How do you grip a protein surface where greasy side chains sit right beside charged ones, and where helices give way to loops? That was the problem posed by this site on a Fis family transcriptional regulator from a Bacteroidota bacterium. The binder was a nanobody. All the structures and binding outcomes here are computational predictions, and none has been measured in an experiment.

Here is the target: MMEVIALAGVVLSQASKLKENETVGKAVEGVIKWIGSALGKPSAREKLQQIEANQQVEDNVNSIKANLEFVLEDNQALQSQLAAKLEELQNLMQKEGIPMPSKTNTMNITGNENIGFQDINAQGNINITR

And here is the starting nanobody: QVQLQESGGGLVQAGGSLRLSCAASGTSILFSTLGWYRQAPGKEREFVATIDFQRITKYADSVKGRFTISRDNAKNTVYLQMNSLKPEDTAVYYCAVRSVLRPEPVYWGQGTQVTVSS

A model of the two together, with the target as the first chain:
């Protein structure tokens, strides 16, 4: 579920742009409100407000992600709630034709990277660990 | 009722090019990692390429510089551009979709045959 936190970080980084669409924007506000409640700290709420105001976005998003990693560790219920909020957002973005803003990172081609698909055996069965 | 439909396979001469497509229905790929795998006769299925929701790509060493994975989120489709094909690229190619939100199950296409003649 740490990939869910990475996705949440990308959503937060693009929050001001995504909020330009009224429907998608309300779903983004739902994600932000949920994160603020789950973290439950005044400092986290301040950082989320700065993110919405497009202030120090990269630093504030990184701080929120670190807090989410701590709070969500070994907490399946919270991980599922965050995933549900993001699923609502995904469905609305697809319906509205809103692409996820992206930045293509040029990864060095020399990387030997084992990814989740490599956990699938030759019969196509899924061995999801973690 | 997630379905993946691959297309674009076929017979091609060595040095040639093919473009594989995989259209997904029943789910959005927007928050998903998409991939291509292949299986040659008598071999285990092997990783070829992935592209995540941020469009970060990864490739097997054997295809780097020759293959390019891409995604079109509006069409709910993933592509594999295969250039400079070699006989050892002959295999059944499978697309795979793994949601960040629900990483199980991984969804697989039925496969498309790519045959590279020498």
């Amino acid at each position: 579920m740490m990939e869910v936190i990475a996705l949440a970080g990308v959503v937060l980084s693009q929050a001001s742009k995504l909020k330009e669409n009224e429907t998608v924007g309300k779903a983004v506000e739902g994600v932000i409100k949920w994160i603020g409640s789950a973290l439950g700290k005044p400092s986290a709420r301040e950082k989320l407000q700065q993110i919405e105001a497009n202030q120090q976005v990269e630093d504030n998003v990184n701080s929120i992600k670190a807090n989410l990693e701590f709070v969500l560790e070994d907490n399946q219920a919270l991980q599922s709630q965050l995933a549900a909020k993001l699923e609502e957002l995904q469905n609305l973005m697809q319906k509205e034709g809103i692409p996820m803003p992206s930045k293509t990172n040029t990864m060095n081609i020399t990387g030997n990277e084992n990814i989740g698909f490599q956990d699938i055996n030759a019969q196509g069965n899924i061995n999801i660990t973690r | 009722q997630v379905q993946l439909q691959e297309s674009g396979g076929g017979l091609v001469q060595a040095g040639g090019s093919l473009r594989l497509s995989c259209a997904a229905s029943g789910t959005s790929i927007l928050f998903s990692t998409l991939g291509w795998y292949r299986q040659a006769p008598g071999k285990e299925r092997e990783f070829v390429a992935t592209i995540d929701f941020q469009r970060i790509t990864k490739y097997a060493d054997s295809v780097k510089g020759r293959f390019t994975i891409s995604r079109d989120n509006a069409k709910n489709t993933v592509y594999l551009q295969m250039n400079s094909l070699k006989p050892e690229d002959t295999a059944v190619y499978y697309c795979a979709v793994r949601s960040v939100l629900r990483p199980e199950p991984v969804y697989w296409g039925q496969g498309t045959q790519v045959t590279v003649s020498s």

Residues are numbered sequentially along each chain, not by an antibody scheme. At the outset, the nanobody rested against the target's helices. Its first binding loop, CDR1, placed Leu30 and Phe31 by the target's Met93 and Met100, while Phe53 in CDR2 lay against target Leu7 and Val10. In CDR3, Val100 and Leu101 added nonpolar contact, and Arg98 and Arg102 formed salt bridges with target Glu3 and Glu87, respectively.

The first design combined F31I and T33R in CDR1 with P103L in CDR3, and it scored far below the start. The binder's Phe31 had nestled among target Leu7, Leu86, Leu89, Gln90, Met93 and Met100, whereas Thr33 had only grazed target Glu3 and Pro103 had no stable partner. After the swaps, the nanobody could not be placed reliably. Losing the ring was a plausible cause, but the other changes could have shared the blame.

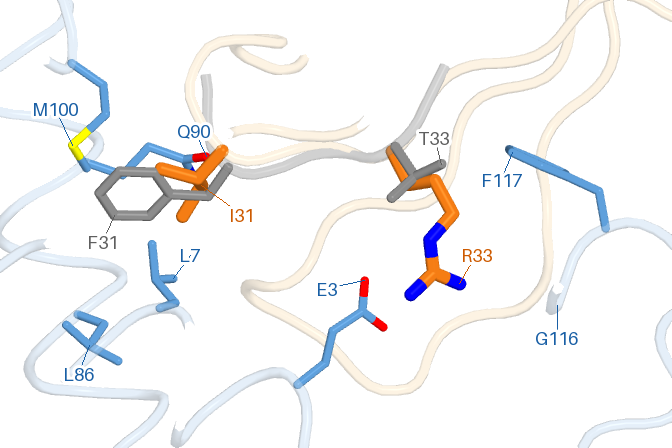
F31I and T33R laid onto the earlier pose, with old side chains in gray, new ones in orange, and target residues including Glu3, Leu7, Leu86 and Met100 in blue. Only one of the repeated predictions is pictured each time, with dashes for its possible hydrogen bonds; some don't hold up in repeat predictions, and the text doesn't count them.

Again from the start came F53T in CDR2, with A96S and V106A in CDR3. Predicted binding was far weaker, and no dependable pose emerged. Of these binder residues, only Phe53 had made steady contact, against target Leu7 and Val10. A small, polar threonine would probably cover that patch poorly, though this design did not isolate its effect.

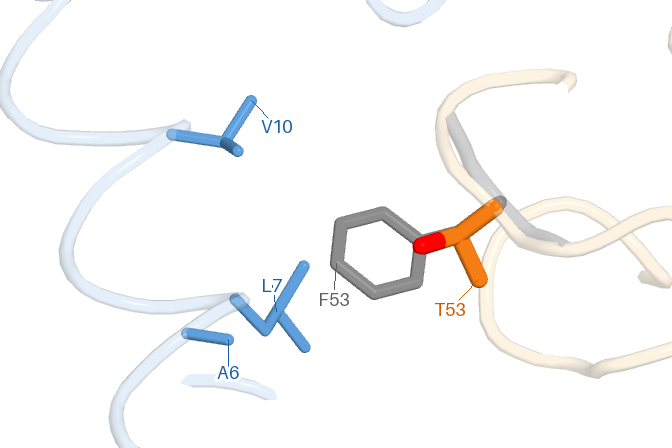
F53T laid onto the earlier pose, beside target Ala6, Leu7 and Val10.

The CDR2 swap I56L, on its own, scored about level with the start. Isoleucine had made no lasting contact, and leucine, in a shifted pose, merely brushed target Thr104 and Met107. The starting design remained the running best.

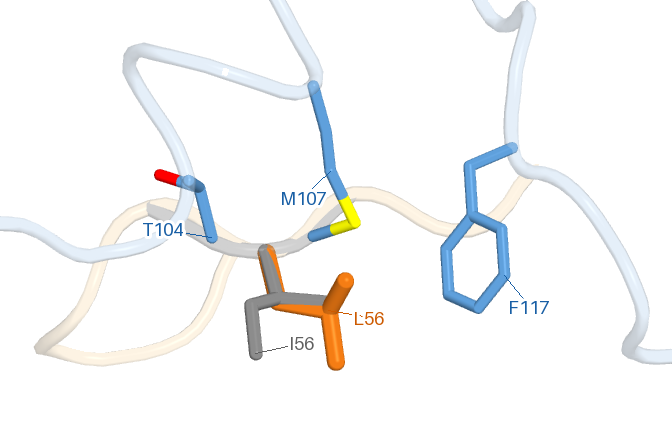
I56L with the old binder laid onto the new pose, near target Thr104, Met107 and Phe117.

The next design joined T50V, F53W and I56L, all in CDR2, and predicted binding was stronger. The pose shifted. Where the binder's Thr50 had lacked a partner, valine met Ile115 and Phe117 in a target loop. Binder Trp53 kept the old contacts with target Leu7 and Val10, extended to Ala6 and Met100, and hydrogen-bonded to Glu3, which an indole NH can do and a phenyl ring cannot. The binder's Leu56 reached target Ile109 and Asn112, while its Phe31 lost touch with target Leu86.

Since I56L alone had made little difference, the gain probably involved valine, tryptophan or the combination. All three swaps went forward in the new running best.

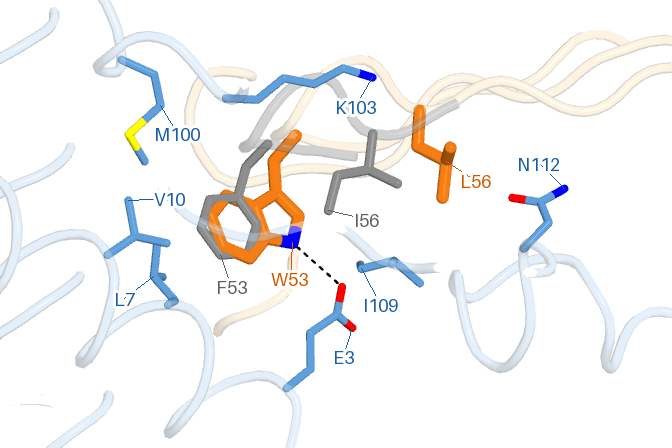
F53W and I56L with target Glu3, Leu7, Val10, Met100, Ile109 and Asn112.

On that background, L30F in CDR1 scored far below the running best. Leucine had rested on target Met93 and Met100. Phenylalanine kept Met93 and spread over Gln90, Gln94, Ile98 and Pro99, but left Met100. Elsewhere, the binder's Asp52 picked up target Ile115, and Trp53 lost its hydrogen bond to target Glu3. Notice that touching more of the target did not help; the larger ring may have disturbed the fit around it.

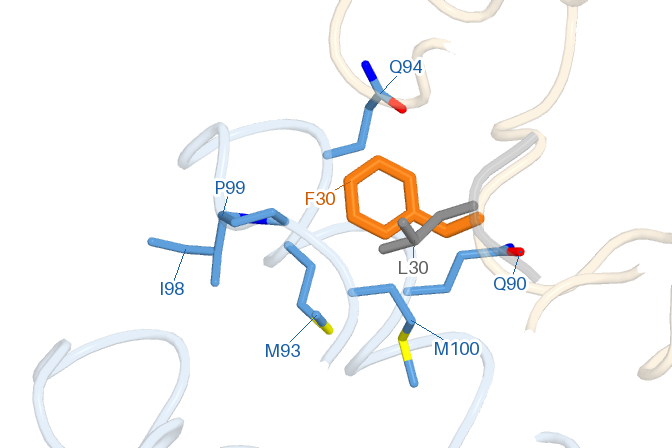
L30F among target Gln90, Met93, Gln94, Ile98, Pro99 and Met100.

With L56F, predicted binding was essentially unchanged. This CDR2 side chain traded target Ile109 and Asn112 for Lys103, Met107 and Ile115, apparently an even exchange. Leucine stayed.

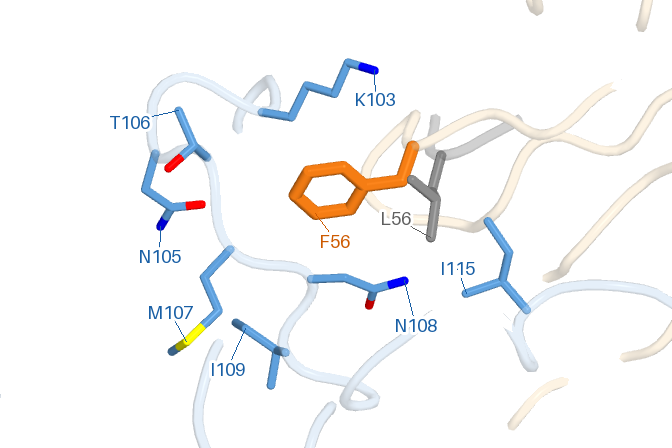
L56F near target Lys103, Met107, Ile109 and Ile115.

Back in CDR1, F31V made predicted binding far weaker. Phenylalanine had lain against target Leu7, Gln90, Met93 and Met100, with a backbone hydrogen bond to Gln90. The valine design adopted a different pose altogether, putting this residue by target Lys19, Glu22, Gly25, Lys26 and Glu29. Valine was presumably too small to anchor the nanobody at the original patch.

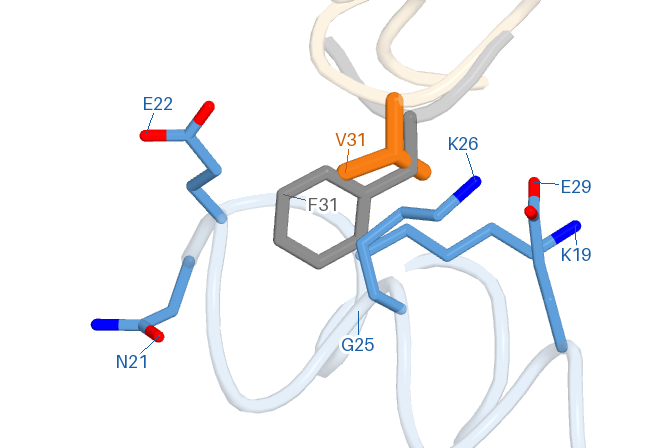
F31V with the old binder laid onto the new pose, beside target Lys19, Glu22, Gly25, Lys26 and Glu29.

Next door, L30P scored far below the running best. Leucine's contacts with target Met93 and Met100 gave way to a model with no trustworthy placement. Proline has less reach and constrains the backbone, and either could have mattered. Together with the phenylalanine result, this suggested a need for something close to leucine's shape.

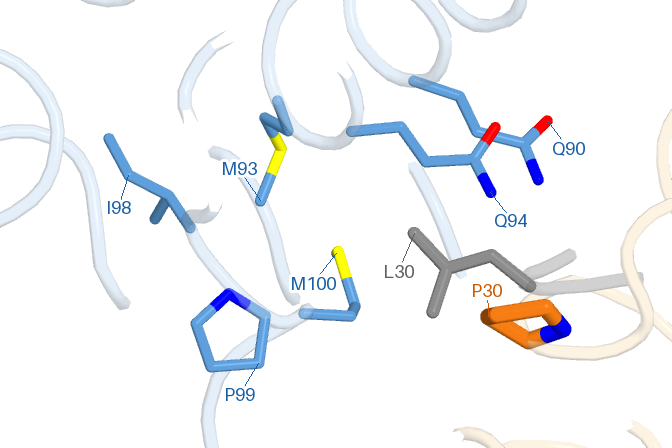
L30P with target Gln90, Met93, Gln94 and Met100.

Then came Q54E in CDR2, for which predicted binding was far weaker. Glutamine had only skimmed target Val10 and Lys103, and glutamate likewise skimmed Val10, Ser102 and Thr110. But the pose moved: the binder's Trp53 lost its hydrogen bond to target Glu3 and its contact with Ala6, and binder Val100 came away from target Val4. The added negative charge may have unsettled the arrangement, though the light contacts at position 54 did not explain so large a drop.

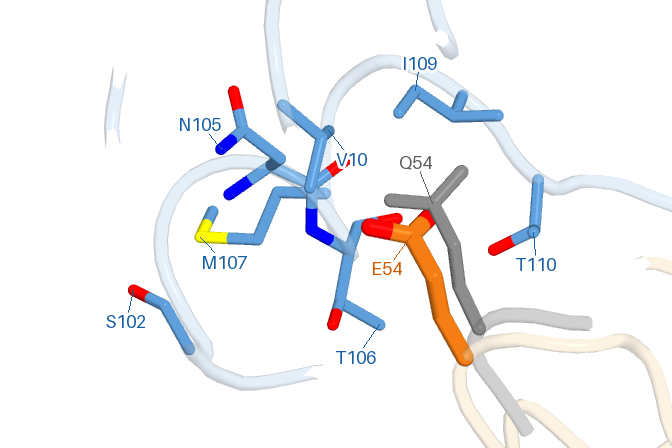
Q54E near target Val10, Ser102 and Thr110.

F31Y added just a hydroxyl to the CDR1 ring, and the design scored far below the running best. Phenylalanine had fitted against the target's leucine and methionine side chains, but with tyrosine no convincing complex formed. That patch may have offered neither room nor a partner for the hydroxyl. Both smaller and more polar replacements had now fared badly, and Phe31 stayed.

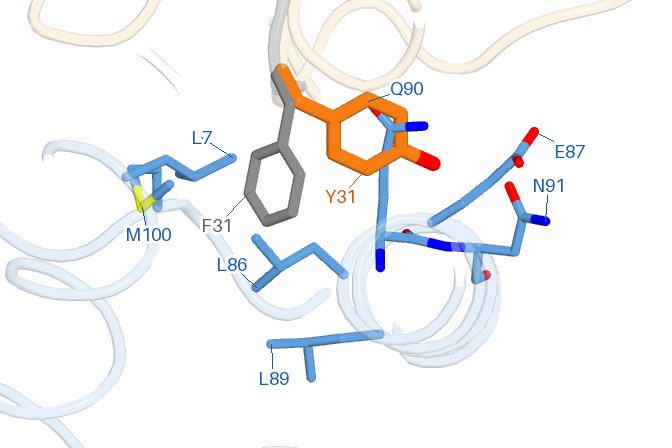
F31Y laid onto the earlier pose, among target Leu7, Leu86, Leu89, Gln90 and Met100.

L56V scored about the same as the running best. The shorter CDR2 side chain gave up target Ile109 and Asn112 and leaned on Lys103 instead, suggesting that those particular contacts counted for little. The swap was not kept.

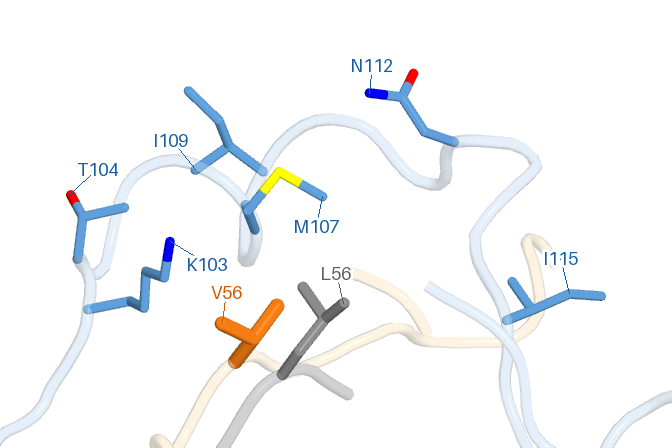
L56V beside target Lys103, Ile109 and Asn112.

In CDR3, P105E made predicted binding stronger. Neither proline nor glutamate had a steady contact with the target, although the binder's Phe31 regained target Leu86. Replacing proline might have let the loop settle differently, or the charge might have acted at a distance, but direct contacts gave no explanation. This design became the running best.

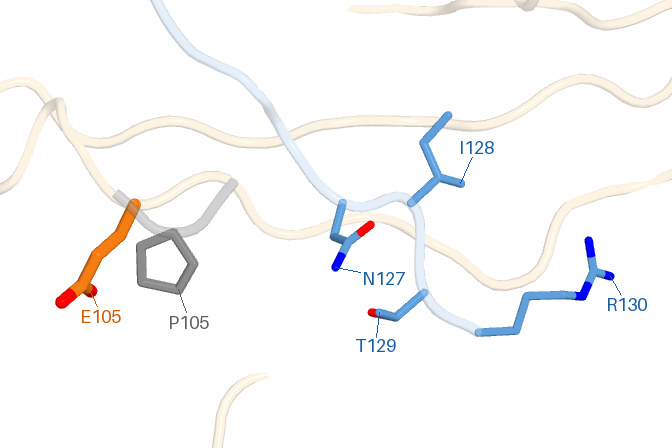
P105E with target Asn127, Ile128, Thr129 and Arg130.

From there, V50A in CDR2 left predicted binding about where it was. Valine had been touching target Phe117 in this background, and alanine touched both Ile115 and Phe117, while the binder's Lys58 gained target Gln118. A smaller nonpolar group seemed sufficient, but valine was retained.

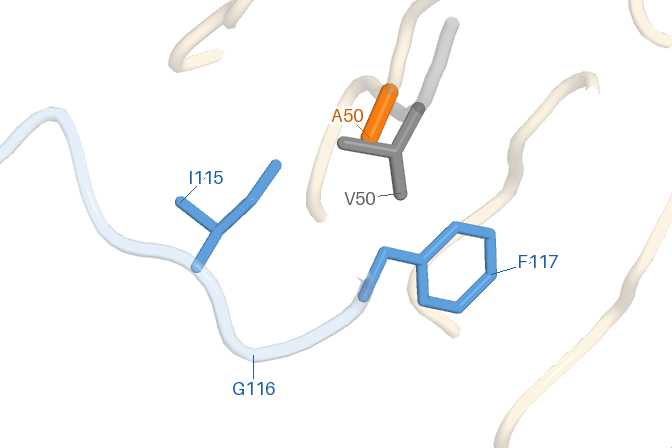
V50A against target Ile115, Gly116 and Phe117.

The design carrying T33N in CDR1 scored above the running best. Threonine had been resting against target Phe117. Asparagine preserved that contact and added a hydrogen bond to target Glu3, although the binder's Tyr37 lost contact with Phe117. An amide is a good donor to a carboxylate, so the new bond was a likely source of the gain. Asn33 was carried forward.

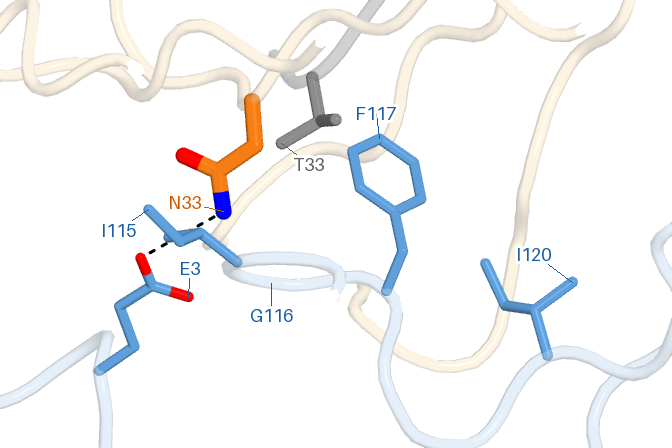
T33N with target Glu3, Ile115, Gly116 and Phe117.

Y59I, in CDR2, brought no appreciable change in predicted binding. Tyrosine's backbone had hydrogen-bonded to the backbone of target Gly111, whereas isoleucine held no steady contact. That bond appeared dispensable, though with nothing gained, tyrosine remained.

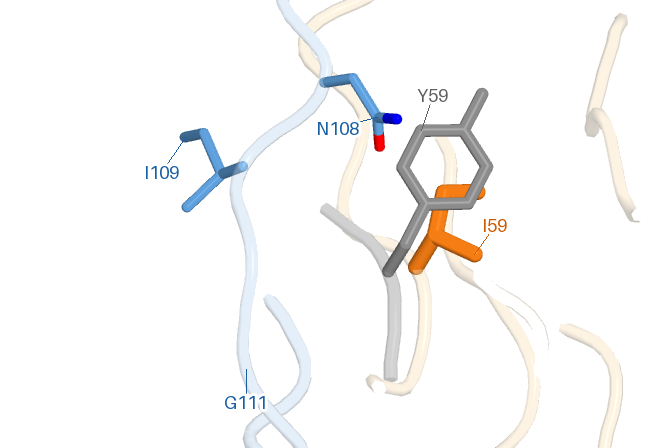
Y59I near target Asn108, Ile109 and Gly111.

L56I restored the original CDR2 residue and scored on a par with the running best. Both isomers lay against target Ile115, consistent with the tolerance already seen here, and leucine was kept.

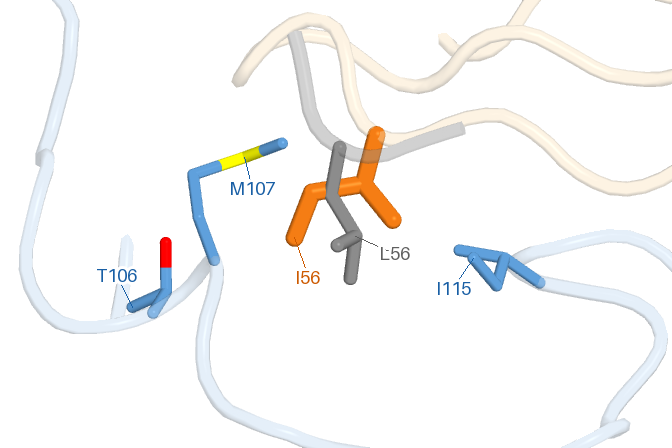
L56I beside target Thr106, Met107 and Ile115.

The best design overall therefore carried T33N, T50V, F53W, I56L and P105E. Its predicted binding was far stronger than that of the start, and its interface was modeled with confidence.

Here is its sequence: QVQLQESGGGLVQAGGSLRLSCAASGTSILFSNLGWYRQAPGKEREFVAVIDWQRLTKYADSVKGRFTISRDNAKNTVYLQMNSLKPEDTAVYYCAVRSVLRPEEVYWGQGTQVTVSS

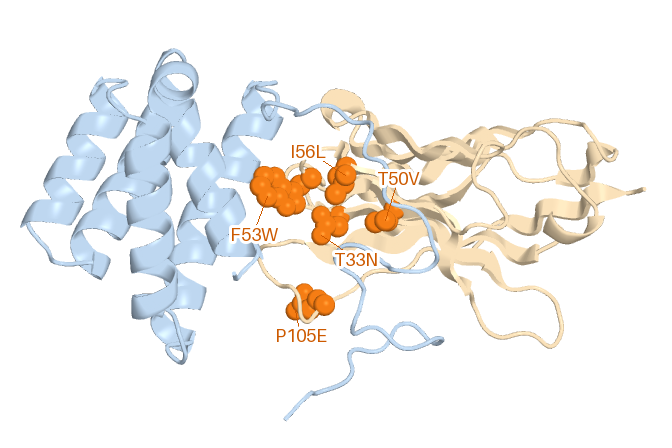
The whole final complex, with the target in pale blue, the binder in pale orange, and side chains that differ from the start as orange spheres.

So what did this target want from a binder? On the helical face, the predictions favored closely fitted nonpolar side chains: leucine at binder position 30 against target Met93 and Met100, and phenylalanine at 31 among the neighboring leucines. They favored hydrogen-bond donors facing target Glu3, supplied by the binder's Asn33 and Trp53, although only asparagine's benefit was shown on its own. In CDR3, Val100 and Leu101 still lay on the helices and Arg102 still paired with target Glu87, but none of these was varied.

Along the target's loop, the best model covered Ile115 and Phe117 with a small nonpolar residue at binder position 50, where valine and alanine served about equally. The binder's Lys58 and Arg98 formed salt bridges with target Glu113 and Asp119, respectively, also untested by swaps. Binder position 56 accepted every hydrophobic residue tried, and glutamate was preferred to proline at 105 for reasons that remained unclear.

The predictions argued against shrinking the binder's Phe31 or giving it a hydroxyl, against phenylalanine or proline at 30, against glutamate at 54 and, less certainly, against a small polar residue at 53. What they favored was a snug fit on the greasy patches, with polar partners for the acidic residues alongside.